Fitting an antibody to the helices and loop of a DUF3168 protein

A surface that mixes charged and greasy side chains poses an awkward chemical problem. A binder has to cover the nonpolar parts while offering partners to any polar groups it takes away from water. The site here, on a DUF3168 domain-containing protein from Actinomycetaceae, was such a mixture, spread over helices and neighbouring loops. Every structure and binding effect described here was computed, and none was measured.

The target sequence was: MTPEEILIKALADGLRLRVSGDVPATRPDAFVTVERTGGAQTRFLDHGTYAVQVWAKSRANAGKLAQTVASYITNQLPTENAHIGRSTVESLYHFPDPDSPLERYQLTVSAVITLS

The starting antibody Fv was: VH: DVQLQESGPSLVKPSQTLSLTCSVTGDSKRFLVWSWIRKFPGNRLEYMGYVLDTEFTFYNPSLKSRISITRDTSKNQYYLDLNSVTTEDTATYYCANGSLAYWGQGTLVTVSA VL: DIVLTQSPATLSVTPGNSVSLSCRASQSIDDRLHWYQQKSHESPRLLIKYASQLVSGIPSRFRGRGRGTRFRLSINSVETEDFGMYFCQQSKGQLLTFGGGTKLEIK

Predicted starting complex, target first:
């Protein structure tokens, strides 16, 4: 699995939300998307930066869910996942998609993920 | 470690609301997702739903509006309410974390007139 | 709903022999299949996560394999403590579902 796939799987399992790389064709009322946006890779570690987007039916619900996702990434993700050594939320903000009826928040996440 | 314990009545009459409590001790901050599962006579397991730490919920469509899962984080307690019960809701009820790696011991609830 | 079909329903074995249990999913669930043991009067116990990852503290005689729609749990040299019910459970969907179980009993 790639580092991005590892992060997607870990978030899906811990949050019990639909988490994917692409926006799903059939959209649930709330879901999360993950895209690696940058970072460096060493021999044993990926030091990636990720856009983690949180989608919901209202701005209030999307913002509240984004706070939950941020808390999980900061406090639980490394302790519950052997391949994720450190993860931090660098930013969290409202990030509307004018082409979608759903509201969206974006987290900027730094994560250190082991390479096999 | 974390321990989970179900509590509540063992007997509920038809048409009433079944109400159970899950009490969590130990490192409860590890878990943002709390699940309820039941096991019917005949060994069939059914996932009932979950609550996130922020009160976002998911419910099994088969239970629709009969089910409510709530929480009180100050007490480290999670609650199941299942209204309008029938004898078909007789089961052993378990609470568990989101990945179903940690389970309570289970509590048998019988629905009988 | 993702339906999990376990077979056989009952498996009789003499201690010391090896067995294999089957779980089939109605659609691909990748590796998001987990195996549980439940003995009489106990809670389910997680044995294998993600099809093949042995949980800490579980004896190495338990082995899981599979991907997609077909999964197996193997127990090498069954011990008397292994008798009981075995369930598979999928976590691909938001609605978690369980197989109907396989009863492992002494022959």
């Amino acid at each position: 699995m790639t580092p991005e796939e590892i992060l997607i799987k870990a978030l899906a399992d811990g949050l019990r939300l639909r988490v994917s790389g692409d926006v799903p064709a059939t959209r649930p009322d709330a879901f999360v998307t993950v895209e690696r946006t940058g970072g460096a890779q060493t021999r044993f570690l990926d030091h990636g930066t990720y856009a983690v987007q949180v989608w919901a039916k209202s701005r209030a619900n999307a913002g509240k869910l984004a706070q939950t996702v941020a808390s999980y990434i900061t406090n639980q993700l490394p302790t519950e996942n052997a391949h994720i050594g450190r993860s931090t939320v660098e930013s969290l903000y409202h990030f509307p998609d004018p082409d979608s009826p759903l509201e969206r928040y974006q987290l900027t996440v730094s994560a250190v993920i082991t390479l096999s | 470690d974390v321990q989970l314990q179900e509590s509540g009545p063992s007997l509920v009459k038809p048409s009433q609301t079944l109400s159970l409590t899950c009490s969590v001790t130990g490192d409860s901050k590890r878990f943002l997702v709390w699940s309820w599962i039941r096991k019917f006579p005949g060994n069939r397991l059914e996932y009932m739903g979950y609550v996130l730490d922020t009160e976002f919920t998911f419910y099994n469509p088969s239970l629709k509006s009969r089910i409510s899962i709530t929480r009180d984080t100050s007490k480290n307690q999670y609650y199941l309410d299942l209204n309008s019960v029938t004898t078909e809701d007789t089961a052993t009820y378990y609470c568990a974390n989101g990945s179903l790696a940690y389970w309570g011991q289970g509590t048998l609830v019988t629905v009988s007139a | 709903d993702i339906v999990l079909t376990q077979s056989p329903a009952t498996l009789s074995v003499t201690p010391g022999n090896s067995v294999s249990l089957s779980c089939r999913a109605s659609q691909s669930i990748d590796d998001r299949l987990h195996w549980y043991q439940q003995k009489s009067h106990e809670s389910p116990r997680l044995l294998i996560k993600y099809a093949s990852q042995l949980v800490s503290g579980i004896p190495s005689r338990f082995r899981g394999r599979g991907r997609g729609t077909r999964f197996r749990l193997s127990i090498n040299s069954v011990e008397t403590e292994d008798f009981g019910m075995y369930f598979c459970q999928q976590s691909k969907g938001q609605l978690l579902t369980f197989g109907g179980g396989t009863k492992l009993e002494i022959k």

Numbering runs sequentially along each chain, with no antibody scheme, and binder residues carry the label VH or VL. In the starting model, target R16 lay among loops from both chains. VL faced target K9 and D13, while VH reached target L15, A30, K64, Y72 and Q76. Each trial altered the running best, initially this design.

The first trial changed Y to F at position 50 of VL, in CDR-L2. Binding was expected to decrease relative to the running best. The tyrosine had rested against target K9 and D13 and hydrogen bonded to D13. The variant could not be placed confidently, but phenylalanine lacks only the hydroxyl, which points to that bond as the likely loss.

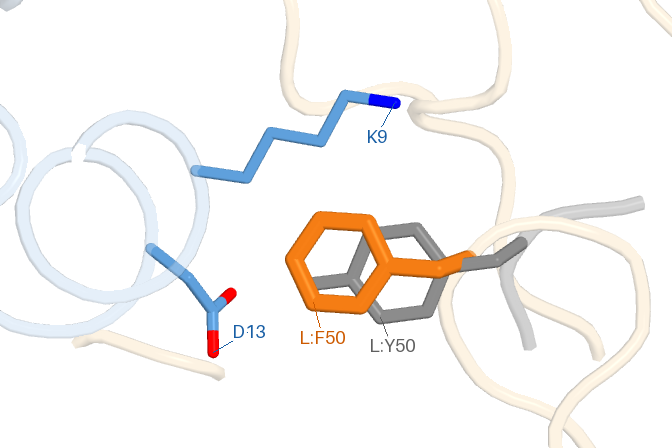
VL Y to F at position 50 near target K9 and D13, with the old side chain gray, the new one orange and target residues blue. Here and below, any dashes link polar atoms that lie close in one sampled model; the text follows the consensus of the predictions, so the two can differ.

Following Q to W at position 94 of VL, in CDR-L3, the complex was predicted to be far less stable. The glutamine had only grazed target R16, and the variant had no reliable pose. A large, rigid indole may have been hard to accommodate beside the target loop.

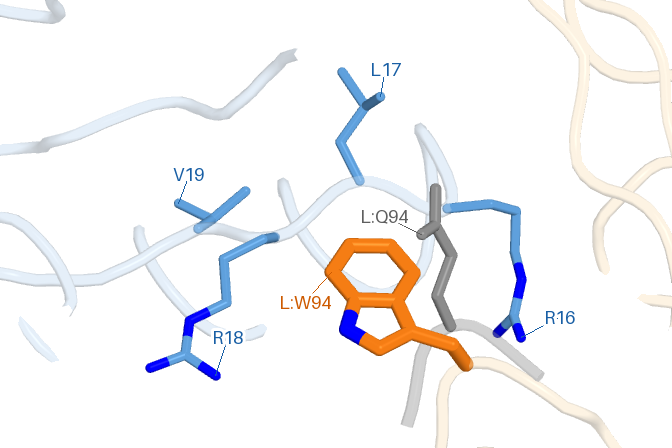
VL Q to W at position 94, with target R16, L17, R18 and V19.

The next variant combined V to N at position 33 and T to Y at position 54, both in VH. It was predicted to bind less avidly than the running best. The valine, in CDR-H1, had nestled against target L15 and R16, and the threonine, in CDR-H2, against target K64. A polar amide in a greasy contact or a bulky ring at 54 could each have hurt, and the uncertain model did not separate them.

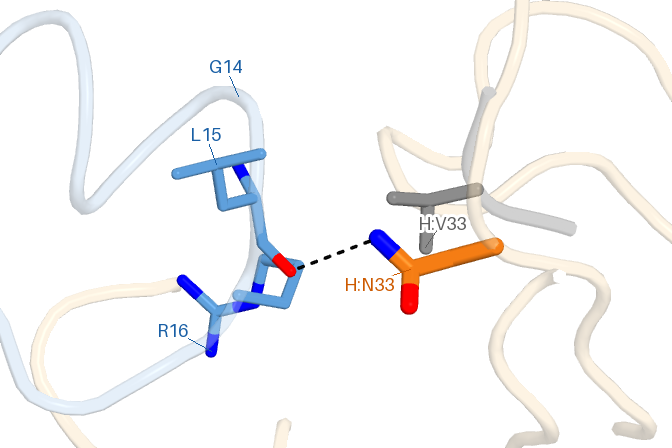
VH V to N at position 33, with target G14, L15 and R16.

With D to Y at position 31 of VL, in CDR-L1, predicted affinity came out far behind the running best. The aspartate had formed a salt bridge with target K9. No dependable pose emerged, but a neutral ring cannot replace a carboxylate's charge, so losing that pairing was a plausible cause.

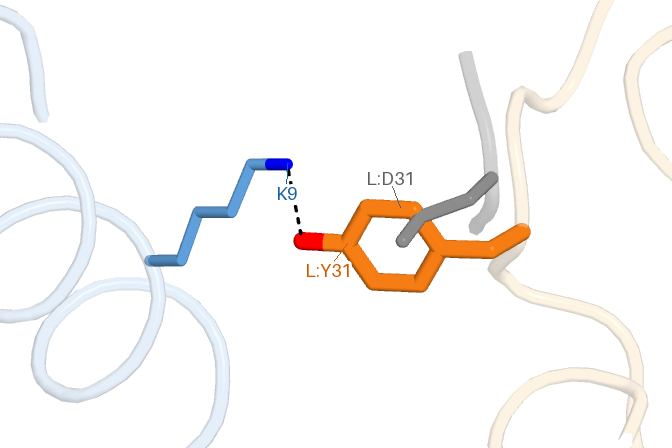
VL D to Y at position 31, with target K9.

Once L to F at position 52 of VH was made, binding was expected to weaken. This CDR-H2 leucine had lightly brushed target L15 and L65. A bigger hydrophobe might have filled the gap, yet the variant found no convincing placement, perhaps because a flat ring was the wrong shape.

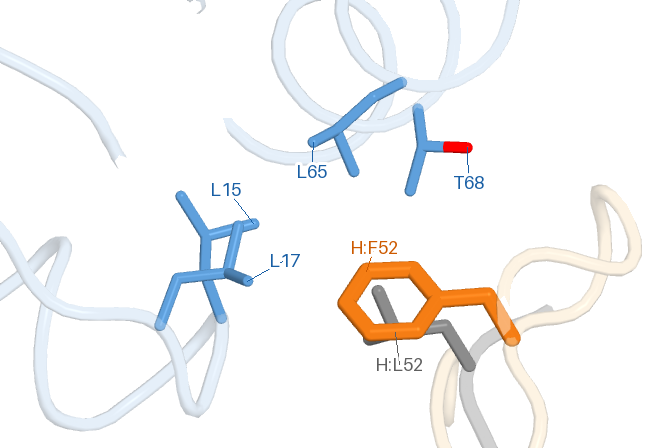
VH L to F at position 52, with target L15, L17, L65 and T68.

After R to N at position 30 of VH, in CDR-H1, the modelled complex was about equally stable. The arginine had skimmed target Q76 and E80, whereas the asparagine lay against Q76 and made a backbone hydrogen bond with it. The closer contact brought no clear advantage, and the substitution was not kept.

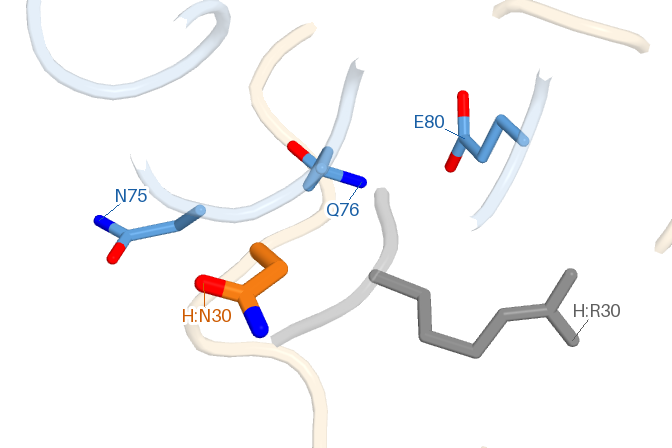
VH R to N at position 30, with target N75, Q76 and E80.

Another trial paired F to M at position 56 of VH with Y to D at position 50 of VL. This variant was predicted to bind less avidly than the running best. The phenylalanine, in CDR-H2, had leaned on target A30, and the tyrosine had hydrogen bonded to target D13. An aspartate near D13 could repel it, while methionine gives up a broad aromatic face. The pose was uncertain, and neither change could be blamed alone.

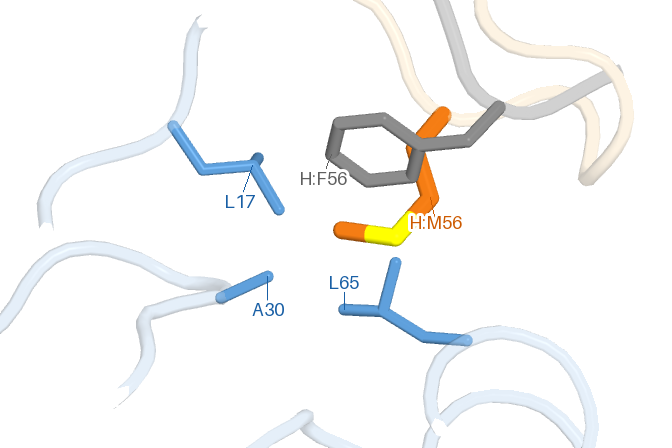
VH F to M at position 56, with target L17, A30 and L65.

For F to W at position 31 of VH, in CDR-H1, computed affinity came out about even with the running best. Both rings made only glancing contact with target Q76 and E80, so the extra surface apparently found little to cover. Phenylalanine stayed.

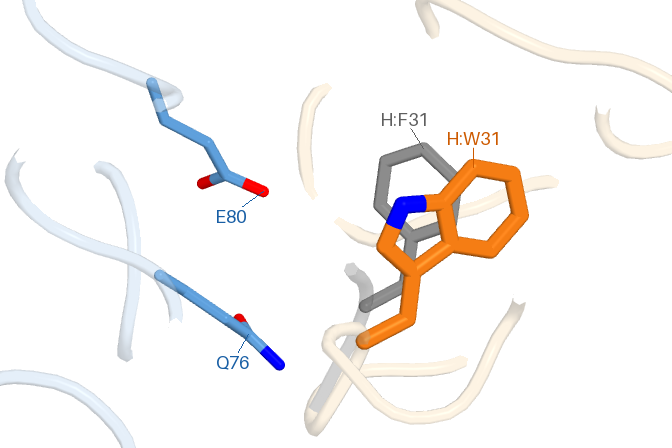
VH F to W at position 31, with target Q76 and E80.

When F to L at position 31 and G to R at position 98 were made together in VH, binding was expected to fall sharply. The phenylalanine had been peripheral, and the glycine, in CDR-H3, had just reached target R16. A long cation there could crowd and repel R16, although without a trustworthy pose or a separate test, the leucine could not be cleared.

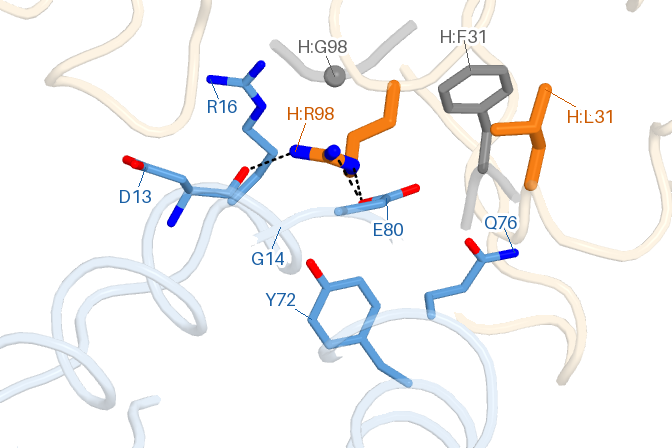
VH G to R at position 98 and F to L at position 31, with target residues including R16, Y72, Q76 and E80.

Following L to I at position 52 of VH, the complex was predicted to be less stable, and its geometry was uncertain. Isoleucine matches leucine in size but branches nearer the backbone. Taken with the phenylalanine result, this suggested that shape mattered beside target L15 and L65, however light the original contact.

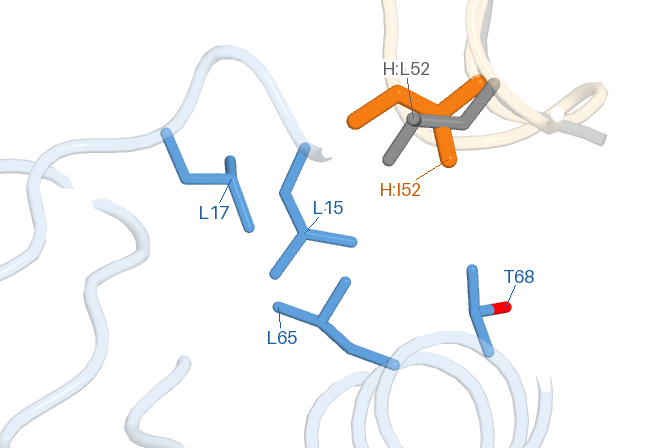
VH L to I at position 52, with target L15, L17, L65 and T68.

The variant with Y to V at position 50 of VL was expected to bind less well than the running best. It too lacked a reliable pose. Valine offers neither a ring to lay against target K9 nor a donor for D13, and every replacement tried here had removed the phenolic hydroxyl.

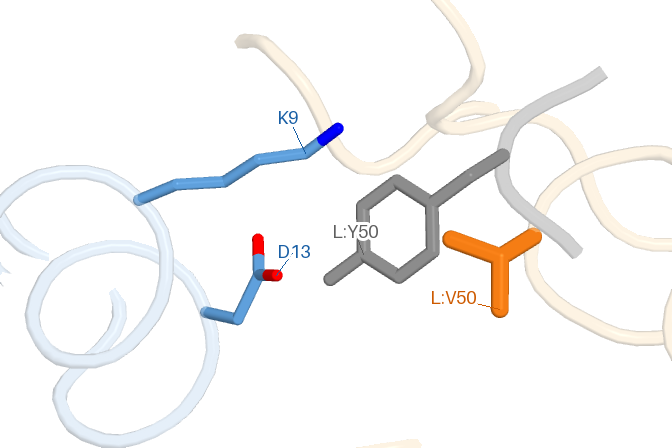
VL Y to V at position 50, with target K9 and D13.

With R to L at position 30 of VH, predicted affinity was roughly level with the running best. The leucine grazed target N75 as well as Q76 and E80, while the backbone hydrogen bond between VL S91 and target R16 disappeared. Charged, polar and greasy residues had all fared similarly at this position, and arginine was retained.

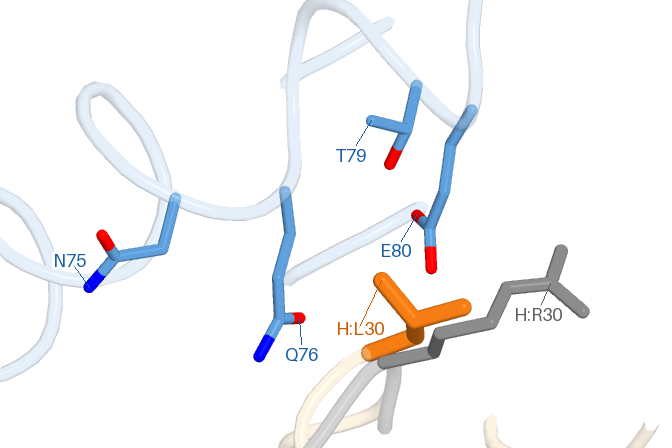
VH R to L at position 30, with target N75, Q76, T79 and E80.

Once G to D at position 93 of VL was introduced, in CDR-L3, binding was expected to increase, and this became the running best. Both residues made a backbone hydrogen bond with target R16, so the contacts did not explain the gain. Aspartate may have stiffened the loop or complemented the arginine's charge from a distance.

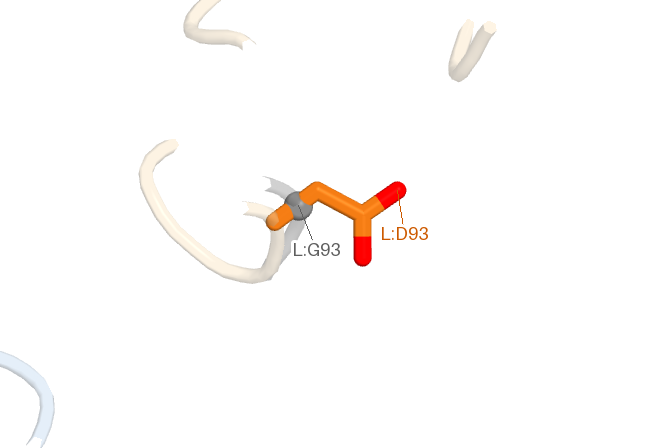
VL G to D at position 93, with no target residue close enough to be drawn.

After Q to N at position 94 of VL, the modelled complex was less stable than the new running best. There, the glutamine had settled against target L17. The shorter asparagine lost that contact and only brushed target R16, and a new backbone hydrogen bond between VH G98 and R16 did not compensate. Since tryptophan had also fared poorly, glutamine's combination of reach and slimness seemed to suit this spot.

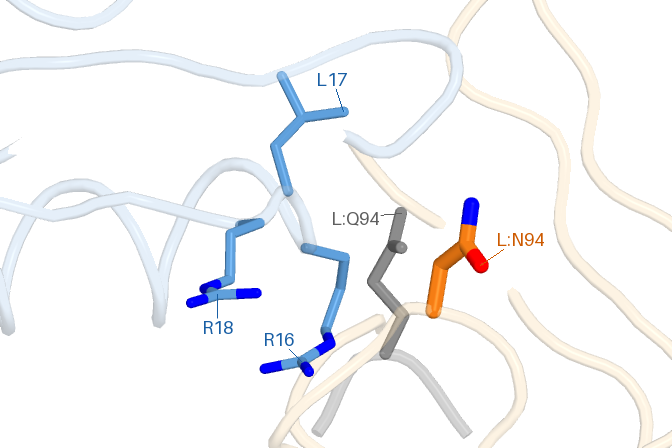
VL Q to N at position 94, with target R16, L17 and R18.

The variant with T to A at position 54 and A to E at position 101, both in VH, was predicted to bind more avidly, and both substitutions were carried forward. The threonine had by then rested on target T68, but neither new residue held a steady contact, nor had the old alanine in CDR-H3. Instead, VH L52 gained packing against target L17 and T68, and VH D53 hydrogen bonded to T68. A smaller residue at 54 may have let CDR-H2 settle differently, though neither substitution was tested alone.

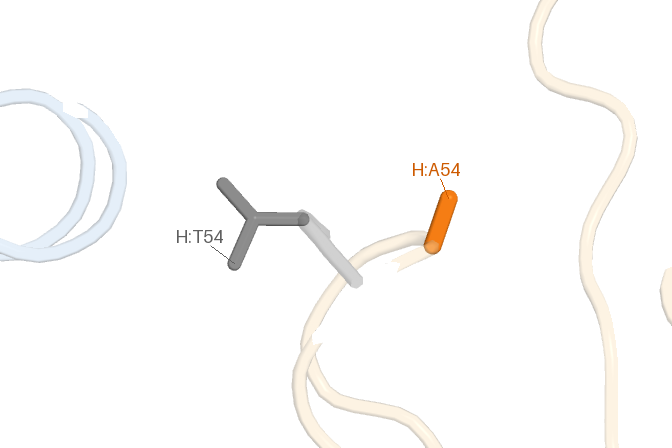
VH T to A at position 54, with the old binder laid onto the new pose and no target residue close enough to be drawn.

For L to Y at position 32 of VH, in CDR-H1, computed affinity came out ahead of the running best, and the substitution was kept. The leucine had lain against target Y72. The tyrosine spanned target L15, S71, Y72 and Q76, and hydrogen bonded to S71, including its backbone. A ring with a polar tip appeared to suit this mixed helical surface, outweighing the loss of a salt bridge that had formed between VH R30 and target E80.

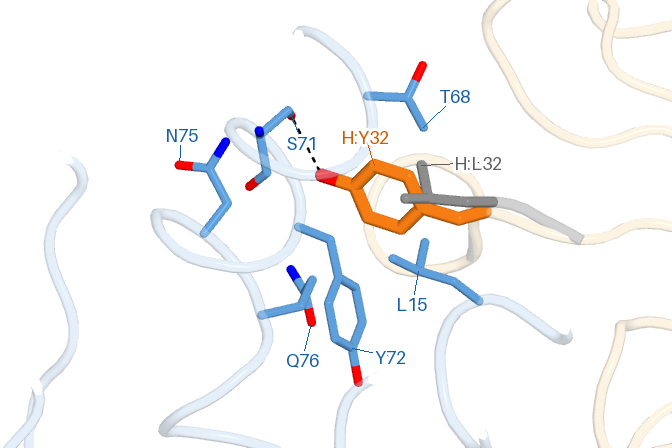
VH L to Y at position 32, with target L15, T68, S71, Y72, N75 and Q76.

That variant was the best overall, with a confidently modelled interface and far better predicted binding than the start. It carried VL D93 together with VH Y32, A54 and E101.

Its sequence was: VH: DVQLQESGPSLVKPSQTLSLTCSVTGDSKRFYVWSWIRKFPGNRLEYMGYVLDAEFTFYNPSLKSRISITRDTSKNQYYLDLNSVTTEDTATYYCANGSLEYWGQGTLVTVSA VL: DIVLTQSPATLSVTPGNSVSLSCRASQSIDDRLHWYQQKSHESPRLLIKYASQLVSGIPSRFRGRGRGTRFRLSINSVETEDFGMYFCQQSKDQLLTFGGGTKLEIK

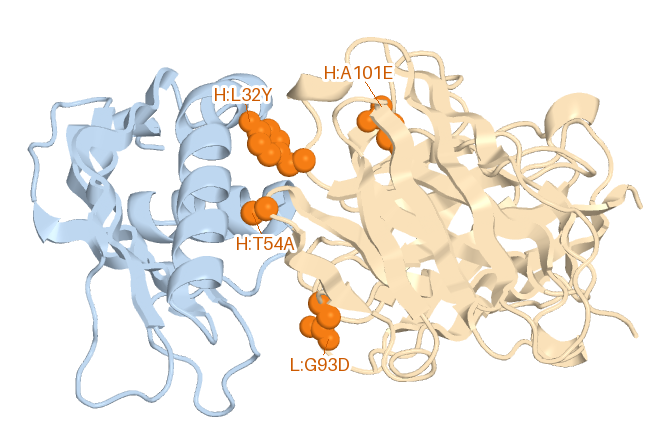
The final complex, with the target pale blue, the binder pale orange and side chains that differ from the start as orange spheres.

Against this target, the predictions favored polar partners for K9 and D13. In the final model, VL D31 paired with K9, VL R32 paired with D13, and the tyrosine at VL 50 hydrogen bonded to D13. Target R16 was held by VH V33 and Y50 and by hydrogen bonds involving VL S91, D93 and Q94, with aspartate preferred over glycine at 93. Along the helices, the models favored tyrosine at VH 32 for target S71 and Y72, and leucine at VH 52 for target T68 and nearby L17. They kept VH F56 against target A30 and L65, and supported VH A54 and E101 only as a pair.

The predictions argued against removing the charge at VL 31 or the hydroxyl at VL 50, enlarging or shortening VL 94, and reshaping VH 52. Asparagine at VH 33, tyrosine at VH 54 and arginine at VH 98 were suspect, but only from combined trials. Single substitutions at VH 30 and 31 made little predicted difference.